Client: Which surface of the target does this nanobody cover?

Consultant: A mostly helical face and its neighboring loops, on a PTS EIIB type-3 domain-containing protein from Anaerolineae. No effect here is measured: structures are computed, and each outcome is a prediction of interface quality.

Client: Here is the target: MSMYKVLIVCQGGMSSSFVVNKIKAAFRDHNEEIEMHAYAAMELVDYIDEVETVLVAPNVTYMMDNIEATCKAHGMEPIVIPLDYYGQMDGEAIRKLIIDSKK

And the starting nanobody: QVQLQESGGGLVQAGGSLRLSCAASGSTLRLFLMGWYRQAPGKEREQVAGIFARGSLWYADSVKGRFTISRDNDTVYLQMNSLKPEDTAVYYCAAVAFIPGEPYTERDYWGQGTQVTVSS

Here is the predicted structure of the unmutated complex.
């Protein structure tokens, strides 16, 4: 058994809140545990050591240079959520991105 | 630039039904998410249900099976069945617009709220 520790970098607001809920529901449907929090790009450095996976919402890809630099400094590669997954709130597709990143 | 107007709230006995409506007006072409939140006295505002442009839905666990969200263009509806006293709250219509550009950005909009009171 493993617990997934995930951070999503996003602008905040309604869309991000719904996406987080859909991802958590997808993990629950598979009886998998996830600890997931949403933070702004400027907050990433403060929390990146607490997680194994960094997701990037489409609404903050304008900050991608900063996000990549921070992730690489901590031995990570950020995963950008495809706009169609995000726009459809496809929690299962996003869960697979997270699962596959640990393999 | 986007205005949201709720209607359909009121007083109903437990077990009863209400249908909320929310009409969006103004610059509505790029609304990709519409939904409902609620806030009971002394509690934080919570998500109730959401509907996305291509029809994907989300419901809070507390309302699944009892509430149905639907959308017709720029009007979103919440059919509330089997109402319970704990559903008593101000219900807010909410919407998100896609702001075109490089990069993609978003803008959130809120209605003024409509009171739903469920008596026991």
């Amino acid at each position: 058994m493993s617990m997934y520790k995930v951070l999503i970098v996003c602008q905040g607001g309604m869309s991000s809140s719904f996406v987080v809920n859909k991802i958590k529901a997808a993990f629950r449907d598979h009886n998998e545990e996830i600890e997931m929090h949403a933070y702004a790009a400027m907050e990433l450095v403060d929390y990146i050591d607490e997680v194994e996976t960094v997701l990037v919402a489409p609404n903050v890809t304008y900050m991608m240079d900063n996000i990549e630099a921070t992730c690489k400094a901590h031995g990570m590669e950020p995963i950008v959520i495809p706009l169609d997954y995000y726009g459809q709130m496809d929690g299962e597709a996003i869960r697979k991105l997270i699962i596959d990143s640990k393999k | 630039q986007v205005q949201l107007q709720e209607s359909g709230g009121g007083l109903v006995q437990a077990g009863g039904s209400l249908r909320l409506s929310c009409a969006a007006s103004g610059s509505t072409l790029r609304l990709f998410l519409m939904g409902w939140y609620r806030q009971a006295p002394g509690k934080e505002r919570e998500q109730v249900a959401g509907i996305f442009a291509r029809g994907s839905l989300w419901y809070a666990d507390s309302v699944k099976g009892r509430f149905t969200i639907s959308r017709d263009n720029d009007t979103v509806y919440l059919q509330m069945n089997s109402l319970k006293p704990e559903d008593t709250a101000v219900y807010y219509c909410a919407a998100v617009a896609f702001i075109p550009g490089e990069p993609y950005t978003e803008r959130d909009y809120w209605g003024q709220g409509t009171q739903v009171t469920v008596s026991s």

Consultant: Numbering is sequential along each chain, with no antibody scheme. The binder's CDRs and several framework residues meet target residues including Met14, Ser15, Phe18, Asn21 and Lys22.

Client: What about Ser56→Pro + Tyr109→Leu? Binder Ser56 in CDR2 grazes target Lys22, Gln88 and Met89, while Tyr109 in CDR3 brushes Met14.

Consultant: The variant ranks lower, with no reliable binding mode, so the start remains the current lead. Proline may constrain CDR2 awkwardly, but either mutation could be responsible.

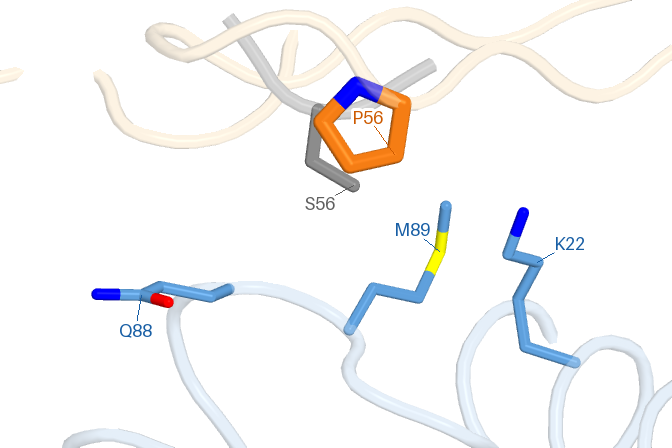
Ser56→Pro near target Lys22, Gln88 and Met89, with the old side chain gray, the new one orange and target residues blue. These views use one predicted model apiece and draw its polar contacts as dashes; the description keeps to bonds found in a majority of the models.

Client: And Leu29→Ser? That CDR1 leucine has no lasting contact with the target.

Consultant: It is predicted to stabilize the complex and becomes the current lead. Serine makes no lasting contact either, so the interface doesn't explain the gain.

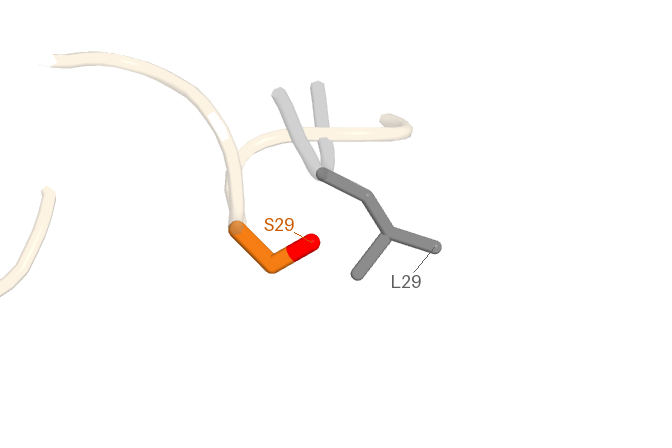
Leu29→Ser, with no target residue near enough to draw.

Client: Phe52→Asp + Glu106→Leu? In CDR2, Phe52 rests against target Phe18, Lys22 and Met89. In CDR3, Glu106 hydrogen-bonds to target Ser15 and Asn59.

Consultant: Predicted affinity is far lower, and the pair is dropped. The placement is too uncertain to read contacts, but leucine's side chain cannot hydrogen-bond, and aspartate may dislike those greasy neighbors.

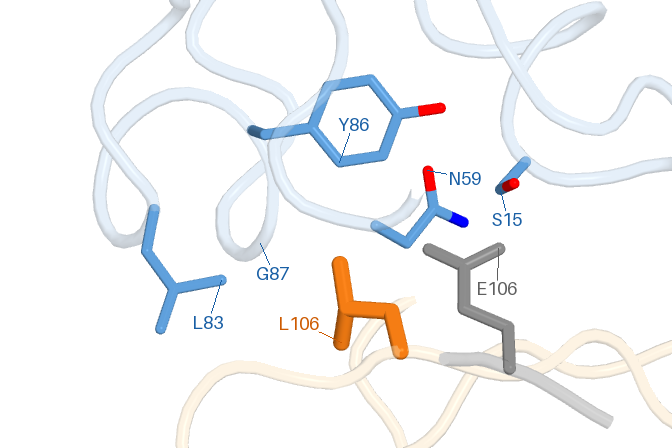
Glu106→Leu beside target Ser15 and Asn59.

Client: How does Leu33→Phe + Asp108→Ile fare? Leu33 in CDR1 touches target Phe18. Asp108 in CDR3 lies against target Met14 and hydrogen-bonds to its backbone.

Consultant: It ranks far below the current lead, without a dependable pose. Isoleucine gives up the side-chain hydrogen bond, and the added ring may crowd Phe18; their shares can't be separated.

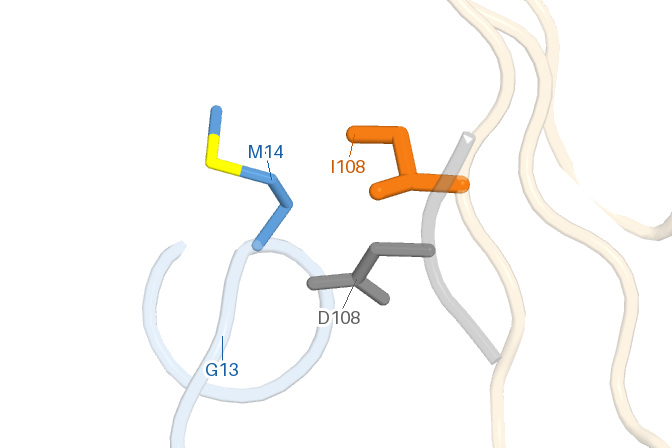
Asp108→Ile beside target Gly13 and Met14.

Client: Consider Phe52→Arg + Trp58→Met. Both CDR2 rings contact target Phe18 and Lys22; Phe52 also reaches Met89, and Trp58 reaches Asn21.

Consultant: These are predicted to destabilize the complex severely, so neither stays. No convincing arrangement emerges. Arginine may repel Lys22, and methionine lacks tryptophan's broad, flat surface.

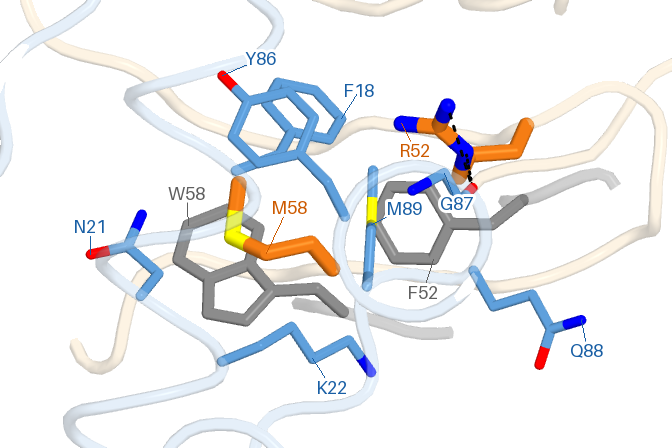
Phe52→Arg + Trp58→Met near target Phe18, Asn21, Lys22 and Met89.

Client: What of Phe52→Tyr + Ala94→Phe? Phe52 has those same neighbors, and Ala94 in CDR3 sits against target Met14.

Consultant: The variant falls far down the ranking and is discarded. Its pose is uncertain. Both mutations add bulk, so crowding is plausible, perhaps especially where a ring replaces a methyl group.

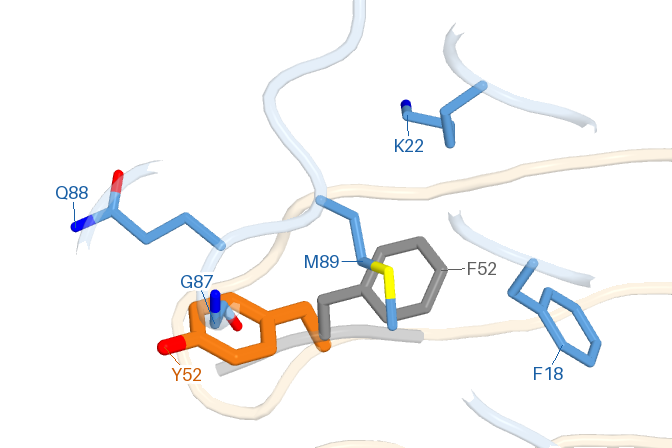
Phe52→Tyr near target Phe18, Lys22 and Met89.

Client: Ser56→Gln alone? In the current lead, this serine hydrogen-bonds to target Lys22.

Consultant: Predicted affinity drops sharply, so serine stays. There is no trustworthy pose to inspect, but glutamine is also polar, which suggests its length is the difficulty.

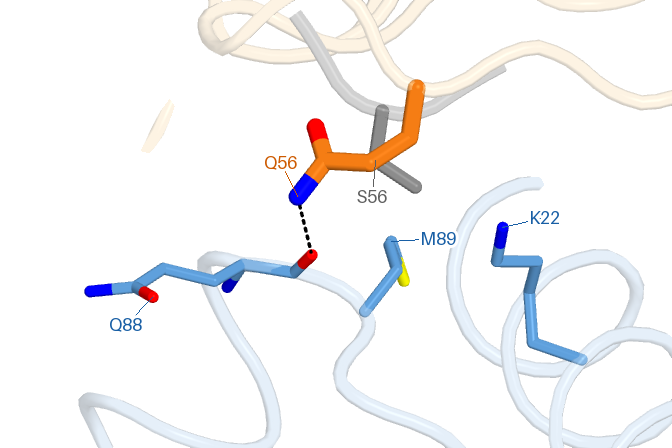
Ser56→Gln near target Lys22, Gln88 and Met89.

Client: Trp58→Glu + Glu106→Gly? The tryptophan covers target Phe18, Asn21 and Lys22, and the glutamate bonds to Ser15 and Asn59.

Consultant: That ranks much lower, with no settled placement, and isn't kept. Losing aromatic packing and a polar anchor together probably outweighs any attraction between the new glutamate and Lys22.

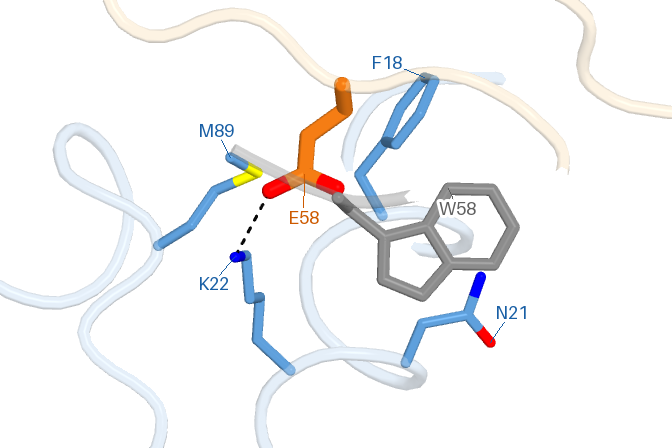
Trp58→Glu near target Phe18, Asn21 and Lys22.

Client: What happens with Phe98→Trp + Thr105→Arg in CDR3? Phe98 leans on target Leu83, while Thr105 has no regular partner.

Consultant: Predicted affinity is higher, and both join the current lead. Neither new side chain holds a consistent target contact here, so the cause is unclear.

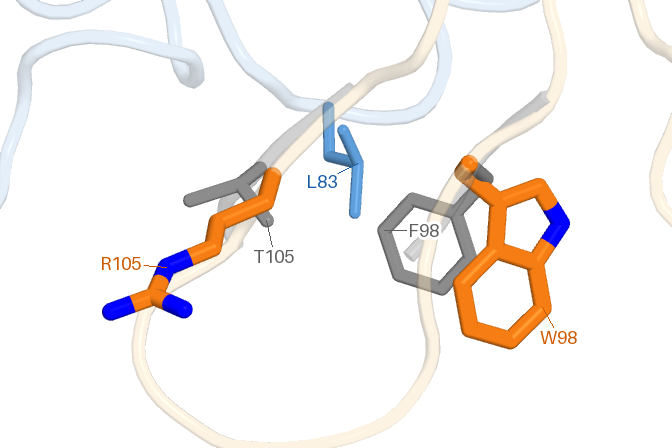
Phe98→Trp + Thr105→Arg, shown with target Leu83.

Client: Phe52→Ala + Ala53→Ser in CDR2? Phe52 contacts target Phe18, Lys22 and Met89, and Ala53 just skims Gly87 and Gln88.

Consultant: This pair ranks higher and is carried forward. Ala52 nestles against Gln88, and Ser53 hydrogen-bonds to it. Binder Arg54 gains a salt bridge with target Asp84, while binder Leu33 picks up Ser15 and Met89. Removing the ring may let the loop settle closer, so the earlier losses involving Phe52 needn't mean that ring was essential. Neither mutation can take sole credit.

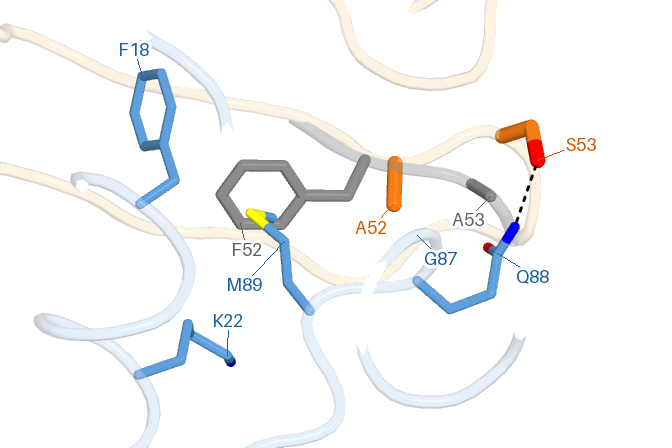
Phe52→Ala + Ala53→Ser near target Phe18, Gly87, Gln88 and Met89.

Client: And Phe32→Tyr + Arg54→Trp? Phe32 in CDR1 lies on target Ser15 and Gly87. Arg54 pairs with Asp84, rests on Gln88 and makes a backbone hydrogen bond to it.

Consultant: The predicted complex is greatly destabilized, and the current lead stands. Tyr32 only brushes the target. Trp54 still touches Gln88, but the salt bridge and hydrogen bond vanish, as do the Gln88 contacts of binder Ala52 and Ser53. Added bulk may be prying this region apart.

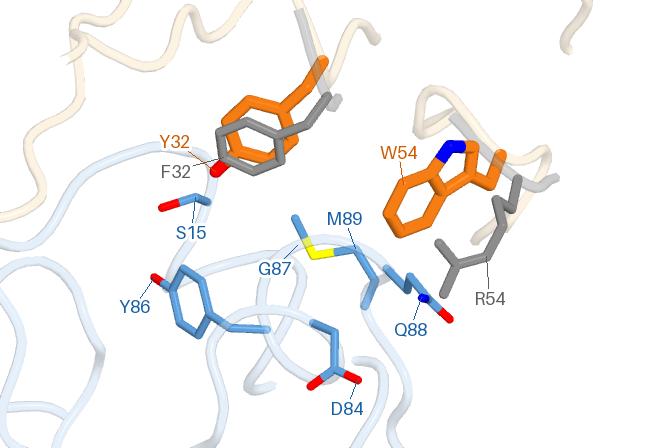
Phe32→Tyr + Arg54→Trp near target Ser15, Asp84, Gly87 and Gln88.

Client: Ser53→Arg + Ser56→Asn? Ser53 hydrogen-bonds to target Gln88. Ser56 now bonds to Lys22 and the backbone of Gln88 and Met89, and touches Met89.

Consultant: The ranking is essentially unchanged, so the serines stay. Arg53 hardly reaches Gln88, and Asn56 keeps only the bond to its backbone. The other bonds seem dispensable here, and asparagine, shorter than glutamine, appears to fit.

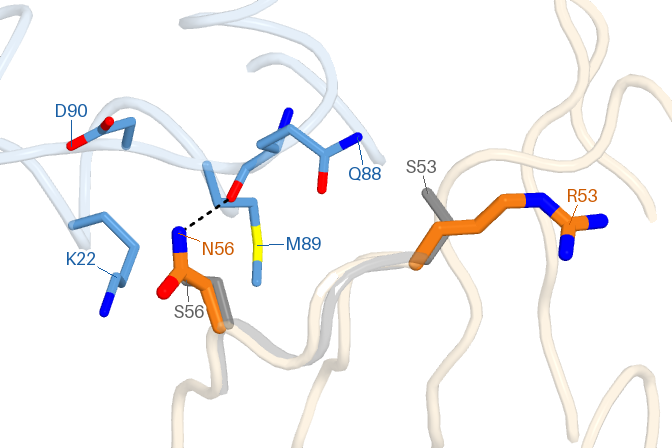
Ser53→Arg + Ser56→Asn near target Lys22, Gln88 and Met89.

Client: How about Val96→Ala + Tyr104→Leu in CDR3? Val96 meets target Met14, and Tyr104 spans Pro58, Asn59 and Leu83.

Consultant: Together they are predicted to stabilize the complex, giving a new current lead. Ala96 retains Met14, and Leu104 retains only Leu83. Binder Trp98 gains target Asn59 and Tyr86, and binder Leu33 reaches Met14 as framework Trp110 loses it. The smaller side chains may give their neighbors room to repack.

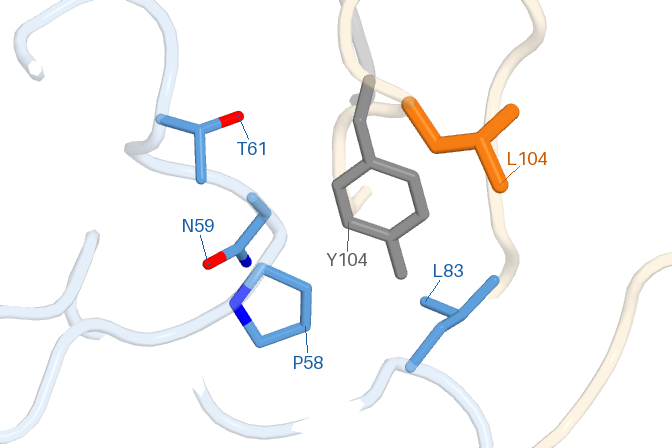
Tyr104→Leu near target Pro58, Asn59 and Leu83.

Client: Phe32→Leu + Leu104→Phe? Phe32 contacts target Ser15 and Gly87, and Leu104 contacts Leu83.

Consultant: Predicted affinity holds about level, and neither is adopted. Leu32 keeps only Gly87, while Phe104 stays on Leu83. Binder Trp98 adds contact with Pro58 and Ser15, including a hydrogen bond to the latter, possibly compensating.

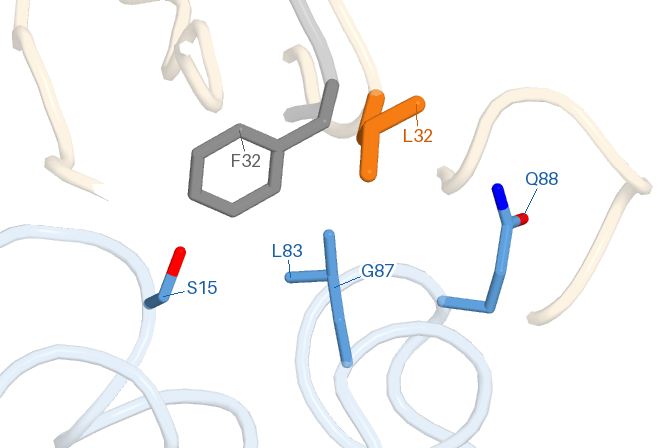
Phe32→Leu near target Ser15 and Gly87.

Client: Arg54→Gly + Ser56→Asn? Arg54 engages target Asp84 and Gln88, and Ser56 engages Lys22, Gln88 and Met89.

Consultant: It ranks alongside the current lead without replacing it. Gly54 loses the salt bridge but keeps its backbone bond to Gln88. Asn56 bonds to Gln88's backbone, and binder Ala52 gains Met89. The salt bridge thus looks optional, suggesting the Tyr32 and Trp54 variant suffered from something beyond lost charge.

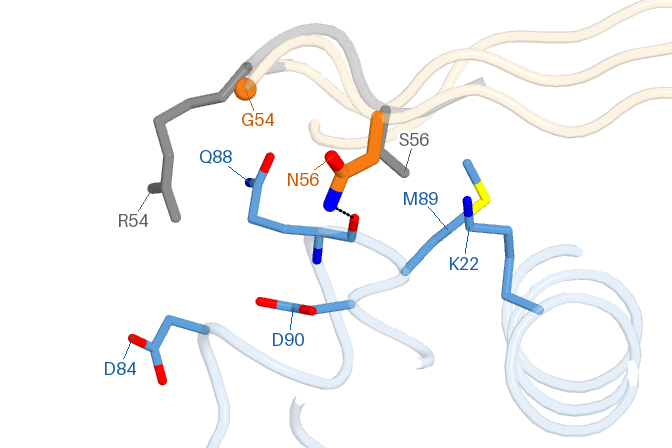
Arg54→Gly + Ser56→Asn near target Lys22, Asp84, Gln88 and Met89.

Client: Leu57→Tyr + Ala94→Gly? Leu57 in CDR2 makes a backbone hydrogen bond to target Lys22, and Ala94 touches Met14.

Consultant: Predicted stability barely moves, so the current lead is retained. Tyr57 preserves the bond, as suits a backbone interaction. Gly94 nearly loses Met14, but binder Trp110 regains it, perhaps offsetting that.

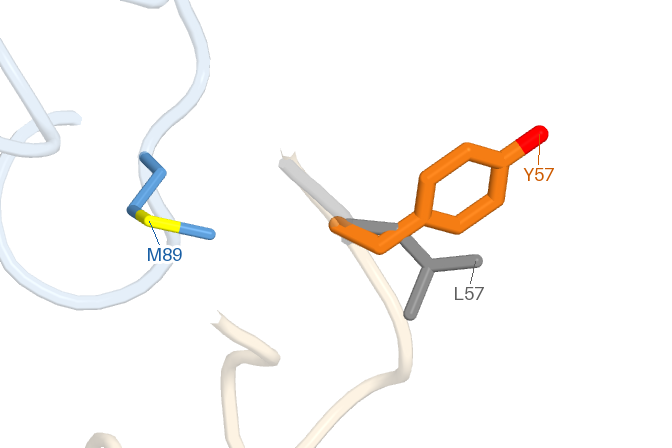
Leu57→Tyr near target Met89.

Client: Which design comes out best overall?

Consultant: The one carrying Leu29→Ser + Phe52→Ala + Ala53→Ser + Val96→Ala + Phe98→Trp + Tyr104→Leu + Thr105→Arg. It ranks far above the start, with a confidently predicted interface.

Its sequence is: QVQLQESGGGLVQAGGSLRLSCAASGSTSRLFLMGWYRQAPGKEREQVAGIASRGSLWYADSVKGRFTISRDNDTVYLQMNSLKPEDTAVYYCAAAAWIPGEPLRERDYWGQGTQVTVSS

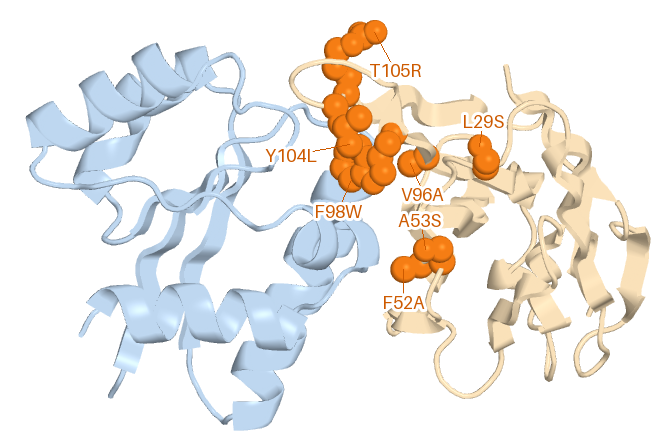
The whole final complex, with the target pale blue, the binder pale orange and side chains that differ from the start as orange spheres.

Client: So what does this target want from a binder?

Consultant: The predictions favor hydrophobic cover for target Met14 and Phe18, supplied by binder Leu33, Tyr37 and Trp58, with small residues at 94 and 96. Binder Glu106 and Asp108 provide hydrogen bonds around Met14 and Ser15, and Gln47 bonds to Asn21. Variants replacing Trp58, Glu106 or Asp108 all rank far lower, though each carries a second mutation.

Near target Gln88 and Met89, they favor a close-fitting CDR2, with alanine at 52, a compact polar residue at 56 and backbone hydrogen bonds; Ser53 and Arg54 appear replaceable. Target Leu83 suits hydrophobic partners, here Trp98 and leucine or phenylalanine at 104.

They argue against glutamine at 56 and, less certainly because the mutations come in pairs, against proline there, charges at 52, and added aromatic bulk at 32, 33, 52, 54 or 94.